Q: The target is a DUF4258 domain-containing protein from Bdellovibrionales.

Target sequence: MPIKKVTVIQDVITALEGGALIPSKHALLQMKERNIDLSDVEEAVYRAVREEQKDSLTEQGMDWKYAIRGMNDNGDKDLRLVVVYLDAPKMLLVTAIDKNK

Starting nanobody: EVQLVESGGGTVQPGGSLRLSCEVSGTDFDYVAAGWDRQAPGKQRELVATISAFGFKIYADSVKGRFAISRDKDKNTVYLEMNNLKPEDTAVYYCDVLRAPEEGLGLERSWGQGTQVTVSS

In silico complex, binder last:
């Protein structure tokens, strides 16, 4: 069982501000289908709290996928964002779901 | 099949200015990090500037305050405005993009062929 990171939200903010947070193809498709834009994601990150019960292992079981939950500025989208650590400081956004839909 | 086409290089006197352009195709430009690297003769390639998909701008210390990165999403183009150029800025400048792969977890980086910038009297 890989060790879970405990600084997830701060690490996501660091990746976001440092140009190292990249959406996966899967996350992009979800975002386009649900009208989630990059500003919604950014706003949600700054309001995020951990949703630890939604954490899961990658398919190979070598890494954790970390769930965070936050609303956009308008309050009309309540996003679940799922991230994976890559080579520091890079992170991949693998899921973006609007829980209000 | 990401293609990156740089332009705008040339020779300029110290203190001069140049604007580099890089047109990007073969990827969804709105969702990449795009930027510029450079390589001087006999030196390692180094990061110059990056603009993230979210719009955050990151600069190497050696160019901070003199260079400005921007992009035009409608033209799929990233720009580097270079002001107060110094002989130390002489290098081949490469456009680059960082993107997610078609499948799997990870990131892919692509570079252009480069454009020469020469700063000499």
């Amino acid at each position: 069982m890989p060790i879970k990171k405990v600084t997830v939200i701060q690490d996501v903010i660091t990746a976001l501000e440092g140009g190292a947070l990249i959406p996966s193809k899967h996350a992009l498709l979800q975002m386009k289908e649900r009208n989630i834009d990059l500003s919604d994601v950014e706003e949600a990150v700054y309001r995020a709290v951990r949703e630890e019960q939604k954490d899961s292992l990658t398919e190979q079981g070598m890494d954790w996928k970390y769930a965070i939950r936050g609303m956009n500025d308008n309050g009309d989208k309540d996003l679940r964002l799922v991230v994976v650590y890559l080579d520091a400081p890079k992170m991949l956004l693998v899921t973006a779901i609007d829980k209000n839909k | 099949e990401v293609q990156l086409v740089e332009s705008g290089g040339g020779t300029v006197q110290p203190g001069g200015s140049l604007r580099l352009s890089c047109e990007v195709s073969g990827t969804d430009f709105d969702y990449v990090a795009a930027g510029w690297d450079r390589q001087a003769p006999g030196k390692q390639r180094e990061l110059v500037a990056t603009i993230s998909a979210f719009g955050f701008k990151i600069y190497a210390d050696s160019v901070k305050g003199r260079f400005a990165i921007s992009r035009d999403k409608d033209k799929n183009t990233v720009y580097l405005e270079m002001n107060n150029l110094k002989p130390e800025d002489t290098a081949v400048y490469y456009c680059d993009v960082l993107r997610a792969p078609e499948e799997g977890l990870g990131l892919e980086r692509s570079w252009g062929q480069g454009t020469q910038v020469t700063v000499s009297s």

A: All structures and binding outcomes here are computational estimates, and none has been measured.

Q: Numbering each chain sequentially, the binder's Phe54 in CDR2 rests against target Leu16, Leu21, Leu38 and Val41. What does Phe54Leu do?

A: The mutant underperforms badly in silico, so the starting design remains the incumbent. The model cannot place it reliably on the target. Leucine is still hydrophobic, but probably fills this nonpolar patch less well than the broad aromatic ring.

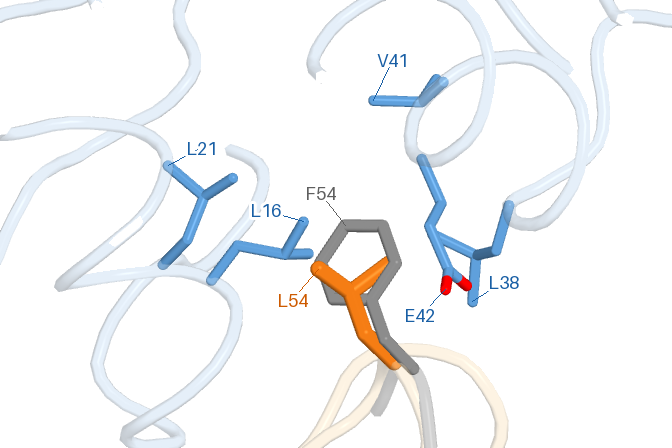
Phe54Leu is overlaid on the incumbent's pose near target Leu16, Leu21, Leu38 and Val41, with the old side chain gray, the new one orange and target residues blue. These views use one predicted model apiece and draw its polar contacts as dashes; the text follows the consensus of the predictions, so the two can differ.

Q: Binder Val32 in CDR1 makes no lasting contact with the target. How does Val32Ser fare?

A: It comes out behind in the prediction and is dropped. Serine makes no lasting contact either, and binder Asp28 loses its salt bridge to target Lys32. The effect may be indirect, through the loop's shape.

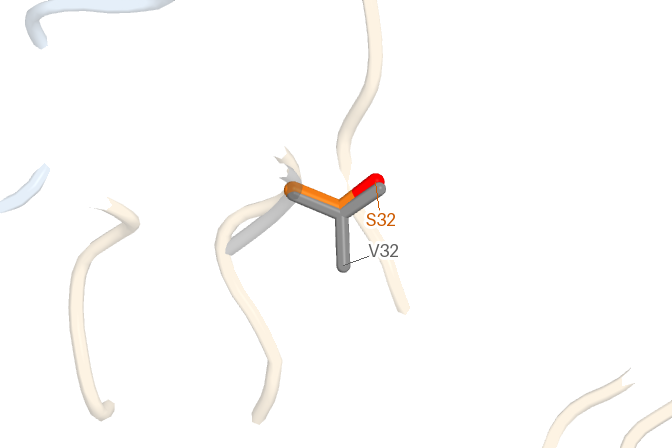
Val32Ser is shown with no target residue close enough to draw.

Q: What about Ser52Ala and Phe56Tyr in CDR2, with Leu105Met in CDR3? Ser52 meets target Gly19, Phe56 covers target Leu16, Glu17 and Glu42, and Leu105 reaches target Thr58 and Leu92.

A: This mutant is far less likely to bind, by the model, and the incumbent stays. No dependable pose emerges. Tyrosine's hydroxyl might be awkward near two acidic residues, but none of the three mutations can be singled out.

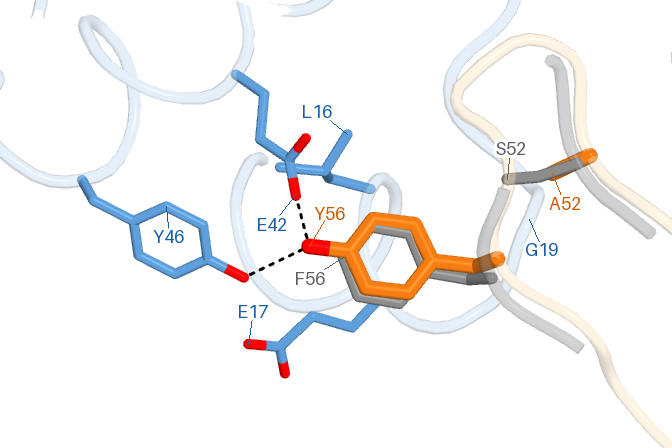
Phe56Tyr and Ser52Ala appear with target Leu16, Glu17, Gly19, Glu42 and Tyr46.

Q: Binder Tyr31 in CDR1 lies against target Leu28, Lys32 and Leu38. What if Tyr31Thr accompanies Phe54Leu at the nonpolar patch?

A: The pair falls far behind in the prediction and is discarded. Its placement is uncertain. Phe54Leu alone already has that effect, so this says little about threonine.

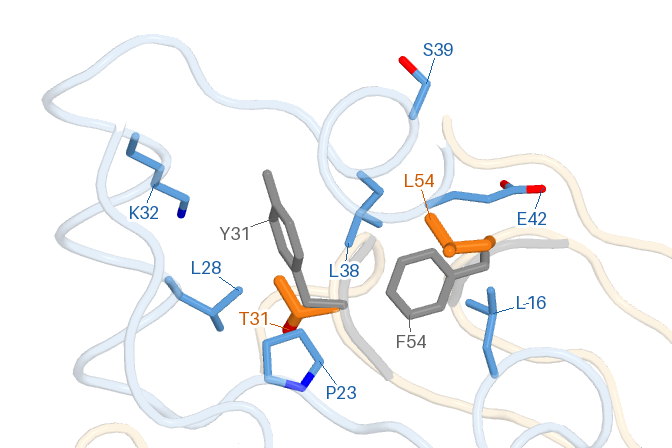
Phe54Leu and Tyr31Thr are overlaid on the incumbent's pose beside target Leu16, Leu28, Lys32 and Leu38.

Q: And Ser52Gln, Phe54Met and Ala100Arg? The original residues contact target Gly19, the nonpolar patch and, from CDR3, target Ser24, respectively.

A: In silico the mutant underperforms heavily, leaving the incumbent in place. There is no trustworthy pose to inspect. Flexible methionine may replace the ring poorly, or glutamine and arginine may crowd sites that hold small residues.

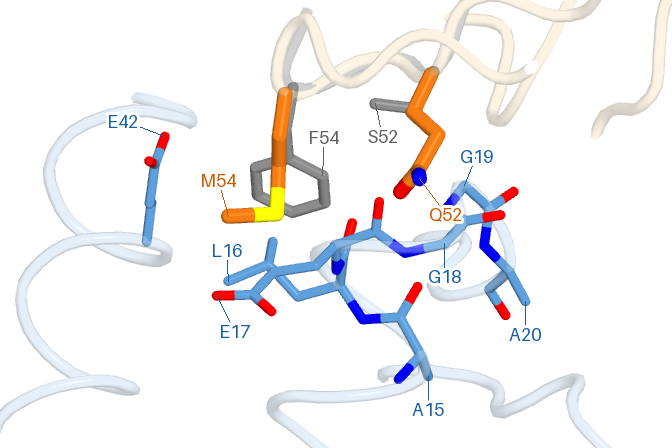
Phe54Met and Ser52Gln are overlaid on the incumbent's pose near target Ala15 through Ala20 and Glu42.

Q: Binder Leu98 in CDR3 leans on target Ile22. What happens with Leu98Ala?

A: Binding becomes less likely, by the model, so leucine stays. Alanine has no consistent target contact, and binder Leu105 loses its packing against target Leu92. Leucine's bulk may help support CDR3 against the target.

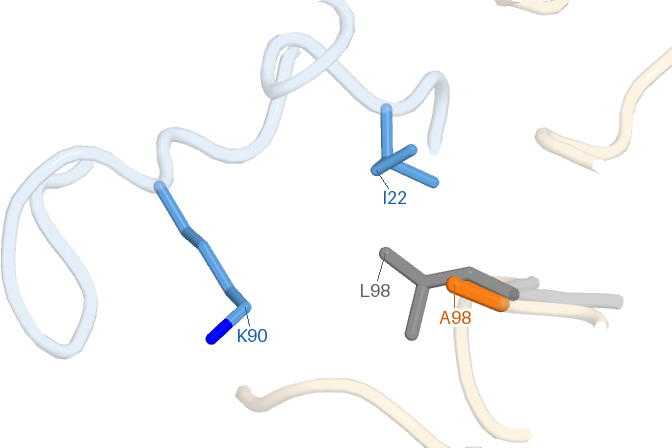
Leu98Ala is shown beside target Ile22 and Lys90.

Q: Binder Ser52 sits against target Gly19, and Leu107 in CDR3 against target Ile22, Leu86 and Lys90. How do Ser52Phe and Leu107Met do together?

A: They come out far behind in the prediction, and neither is kept. The model finds no convincing arrangement. A phenyl ring may not fit so near the target's backbone, though methionine could also contribute.

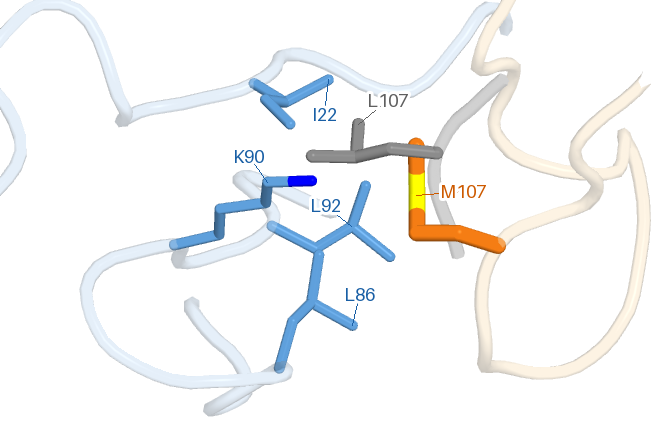
Leu107Met appears among target Ile22, Leu86, Lys90 and Leu92.

Q: Binder Pro101 in CDR3 only grazes target Lys25. What does Pro101Ala do?

A: It outperforms the starting design in silico and becomes the incumbent. Alanine also just grazes Lys25, and binder Leu98 loses its packing on target Ile22, so the contacts do not explain the gain. Removing proline's backbone constraint may let the loop settle differently.

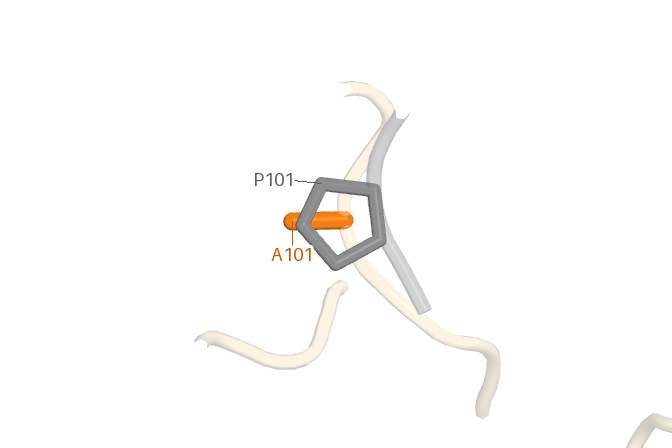
Pro101Ala is shown with no target residue within drawing distance.

Q: In CDR2, Ala53 brushes target Leu38 and Ile58 rests on target Gly18. What comes of Ala53Leu with Ile58Asn?

A: The mutant comes out ahead in the prediction, and both mutations carry forward. Leu53 nestles against target Pro23 and Leu38, while Asn58 hydrogen-bonds to the backbone of target Glu17. Packing is lost between binder Tyr31 and target Lys32, and between binder Leu98 and target Lys90. Added hydrophobic burial, the hydrogen bond or both could outweigh those losses.

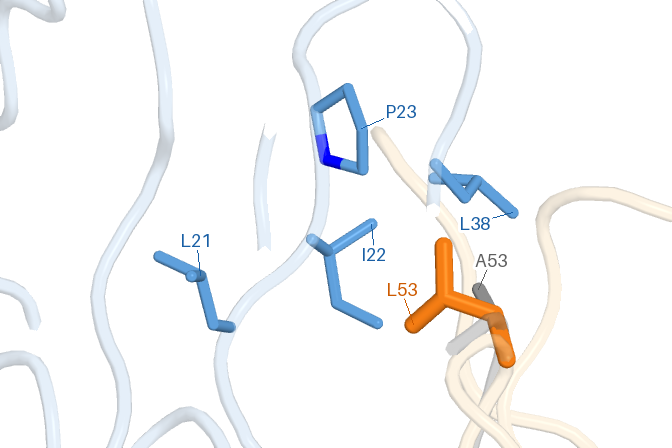
Ala53Leu appears with target Leu21, Ile22, Pro23 and Leu38.

Q: Binder Glu102 in CDR3 now forms a salt bridge with target Lys25. How about Glu102Asp?

A: The prediction is about level, so glutamate stays. Aspartate makes the same salt bridge, suggesting that the flexible lysine can reach an acid of either length.

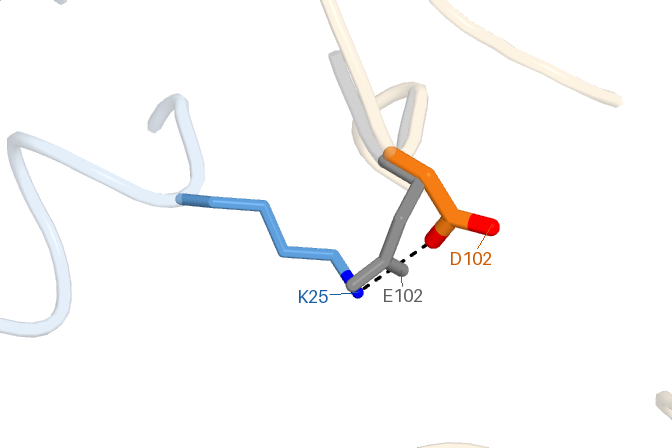
Glu102Asp is shown with target Lys25.

Q: Binder Val32 still lacks a lasting target contact. What does Val32Ser do in this incumbent?

A: It roughly ties in silico and is not adopted. Serine again has no regular partner on the target. Its earlier cost apparently depends on the surrounding sequence.

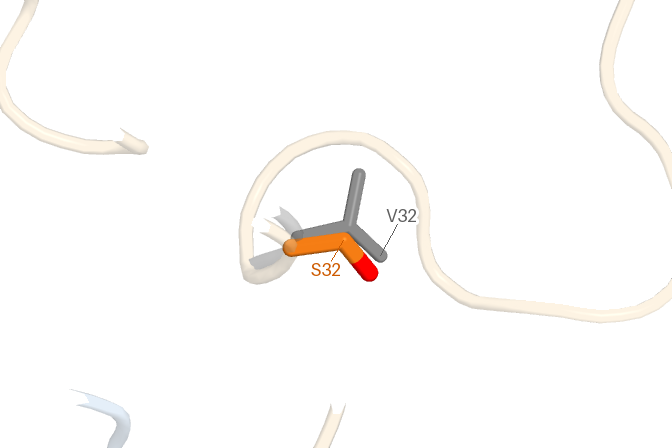
Val32Ser appears without any target residue near enough to include.

Q: Binder Arg99 in CDR3 makes only glancing contact with target Ile22. What about Arg99Tyr?

A: The mutant is about as likely to bind, by the model, and the incumbent stands. Tyrosine likewise only skims Ile22. Binder Ser52 loses its packing on target Gly19, and binder Glu102 its bridge to target Lys25, which suggests neither contact is essential.

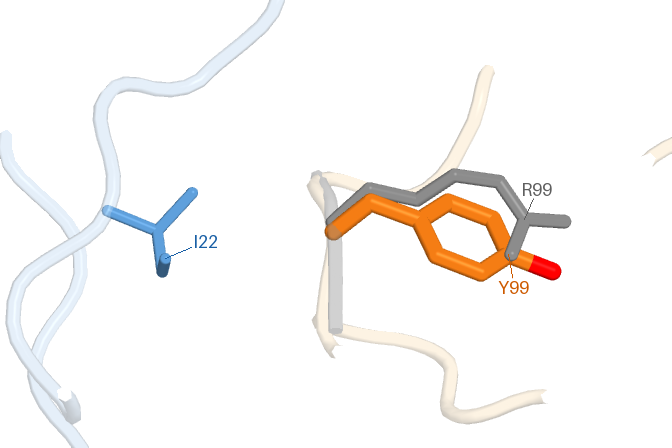
Arg99Tyr is shown next to target Ile22.

Q: Consider Tyr31Val, Phe54Gly and Leu107Val. Tyr31 contacts target Leu28 and Leu38, Phe54 the nonpolar patch plus target Glu42, and Leu107 target Ile22, Leu86 and Lys90. How does that compare?

A: It underperforms by a wide margin in silico and is set aside. No reliable complex is predicted. All three side chains shrink, and losing the Phe54 ring is a plausible cause given Phe54Leu, although this mutant does not isolate it.

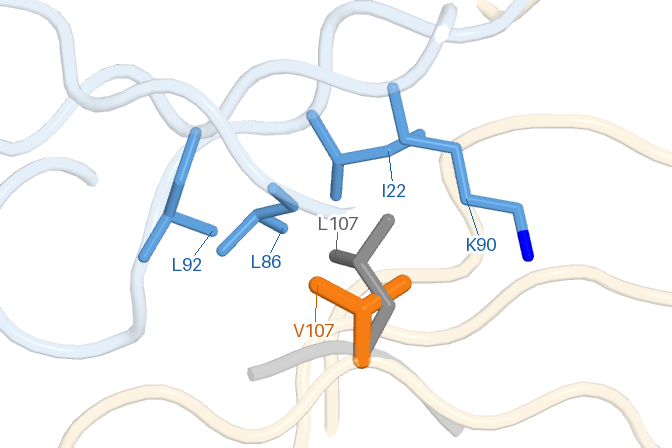
Leu107Val is overlaid on the incumbent's pose among target Ile22, Leu86, Lys90 and Leu92.

Q: What about Tyr31Gly, Arg99Asp and Leu107Val? Tyr31 and Leu107 start with those same contacts, and Arg99 skims target Ile22.

A: This mutant draws about even in the prediction, so the incumbent is unchanged. Gly31 lightly touches target Ile22, Pro23 and Leu28, and Val107 keeps leucine's partners. Asp99 takes over the salt bridge to target Lys25 from binder Glu102. Binder Thr27 gains a hydrogen bond to that lysine, while binder Asp28 and Leu98 settle against target Leu28 and Lys90, respectively. These gains may offset the missing tyrosine.

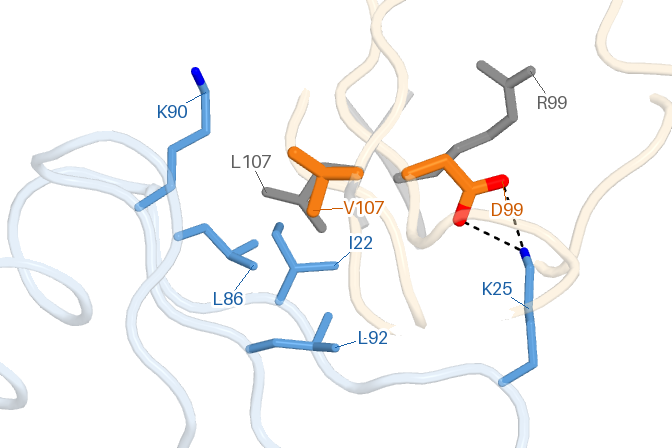
Leu107Val and Arg99Asp appear with target Ile22, Lys25, Leu86 and Lys90.

Q: Ala33 in CDR1 brushes target Gly19 and Ile22. In CDR3, Leu105 lies on target Thr58 and Leu92, and Glu108 has no persistent contact. What do Ala33Ser, Leu105Pro and Glu108Val do?

A: Together they make binding more likely, by the model, and this mutant becomes the incumbent. Ser33 presses against target Gly19 and hydrogen-bonds to its backbone, while binder Ser52 loses its packing there. Pro105 only grazes target Leu86 and Leu92, and Val108 remains without a partner. The new hydrogen bond is a plausible reason, but a change in CDR3 shape could matter too.

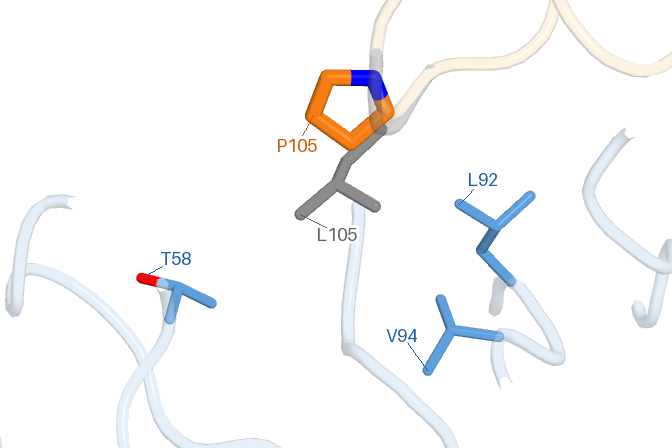
Leu105Pro is shown near target Thr58, Leu92 and Val94.

Q: How about Tyr31Phe, Ser52Met and Arg109Asn? Tyr31 covers target Leu28 and Leu38, Ser52 lightly touches target Leu16 and Gly19, and Arg109 in CDR3 sits near the similarly charged target Lys90.

A: The prediction puts this mutant far behind, and it is dropped. Phe31 keeps both leucine contacts, and Asn109 removes the charge opposition without engaging the target. Met52 lies against target Gly18 and Gly19, binder Leu53 gains target Ile22, and binder Ser33 loses its packing on Gly19. Methionine may crowd that glycine loop, though the mutations cannot be separated.

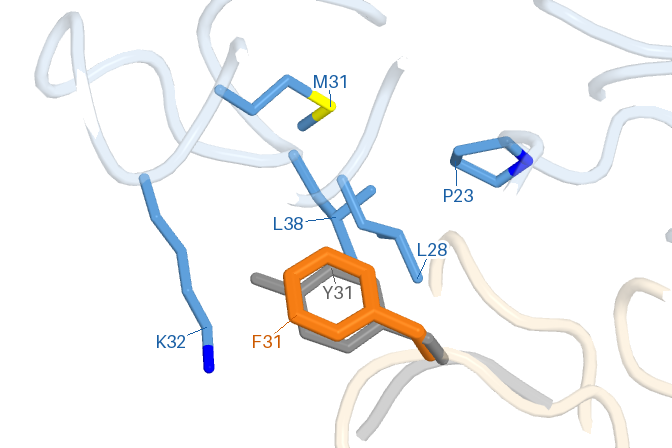
Tyr31Phe appears with target Pro23, Leu28, Met31, Lys32 and Leu38.

Q: Binder Leu98 now only brushes target Gly19, Ala20, Ile22 and Lys90. What if Leu98Asp joins Tyr31Phe, at the site facing target Leu28 and Leu38?

A: The pair underperforms severely in silico, so the incumbent holds. Phe31 retains its partners and Asp98 forms a salt bridge with target Lys90. However, binder Asp28 loses its bridge to target Lys32, and binder Ser33 its packing on target Gly19. A charge beside nonpolar Ile22 may cost more than the bridge repays. The missing tyrosine hydroxyl could also matter, although an earlier mutant tolerates glycine there.

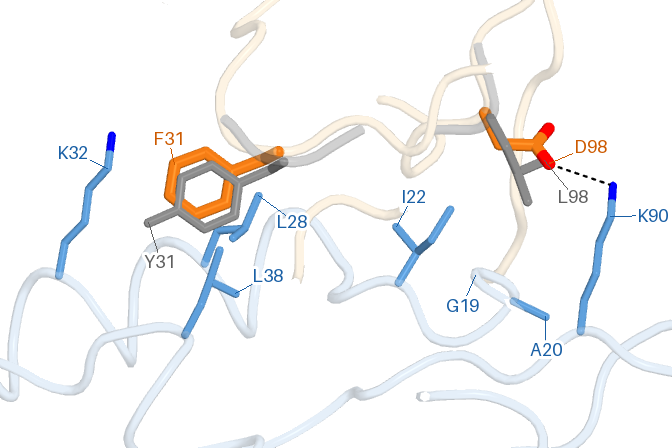
Tyr31Phe and Leu98Asp are shown with target Gly19, Ile22, Leu28, Lys32, Leu38 and Lys90.

Q: With Leu98 making those same light contacts and Pro105 grazing target Leu86 and Leu92, what do Leu98Tyr and Pro105Leu do?

A: They come out behind in the prediction and are not kept. Tyr98 rests on target Lys90, and Leu105 regains target Thr58 and Leu92. Binder Ser52 replaces Ser33 in packing against target Gly19, and binder Arg109 is no longer close to Lys90. The larger side chains may shift how the binder sits, but the contacts give no clear explanation.

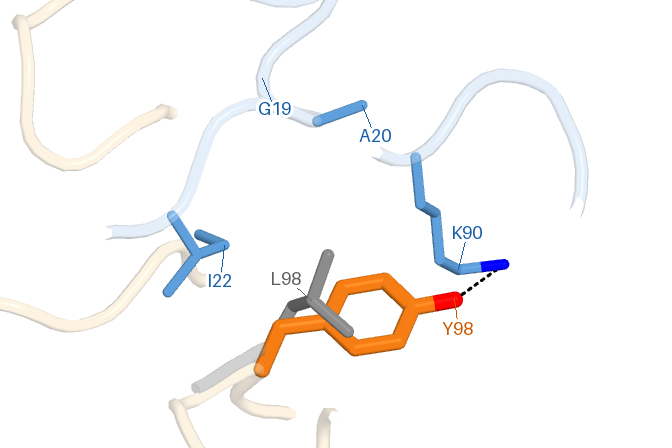
Leu98Tyr appears beside target Gly19, Ala20, Ile22 and Lys90.

Q: Which design is best overall?

A: The incumbent carrying Ala33Ser, Ala53Leu, Ile58Asn, Pro101Ala, Leu105Pro and Glu108Val. It far outperforms the start in silico, and its interface is predicted with confidence.

Final sequence: EVQLVESGGGTVQPGGSLRLSCEVSGTDFDYVSAGWDRQAPGKQRELVATISLFGFKNYADSVKGRFAISRDKDKNTVYLEMNNLKPEDTAVYYCDVLRAAEEGPGLVRSWGQGTQVTVSS

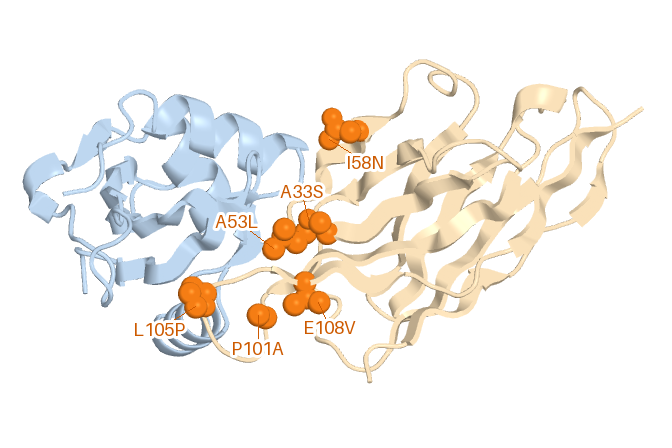
The whole final complex shows the target in pale blue and the binder in pale orange, with side chains that differ from the start as orange spheres.

Q: What does this target want from a binder?

A: The predictions favor a hydrophobic center in CDR2. Aromatic Phe54 covers target Leu16, Leu21, Leu38, Val41 and Glu42, flanked by Phe56 on target Leu16, Glu17, Glu42 and Tyr46, and aliphatic Leu53 on target Pro23 and Leu38. Binder Tyr31 extends this surface to target Leu28, and a branched nonpolar residue at binder position 107 meets target Ile22, Leu86 and Lys90.

Around that center, they favor small polar side chains that can bond to backbone, with Ser33 reaching target Gly19 and Asn58 reaching target Glu17, though neither is tested alone. Binder acids Asp28 and Glu102 pair with target Lys32 and Lys25, and aspartate also serves at 102. Small Ala100 sits on target Ser24, and alanine is preferred to proline at binder position 101.

The predictions argue against replacing binder Phe54 or Leu98, since every mutant that does so falls behind. They also caution against bulk at binder position 52, although that evidence comes only from combined mutations.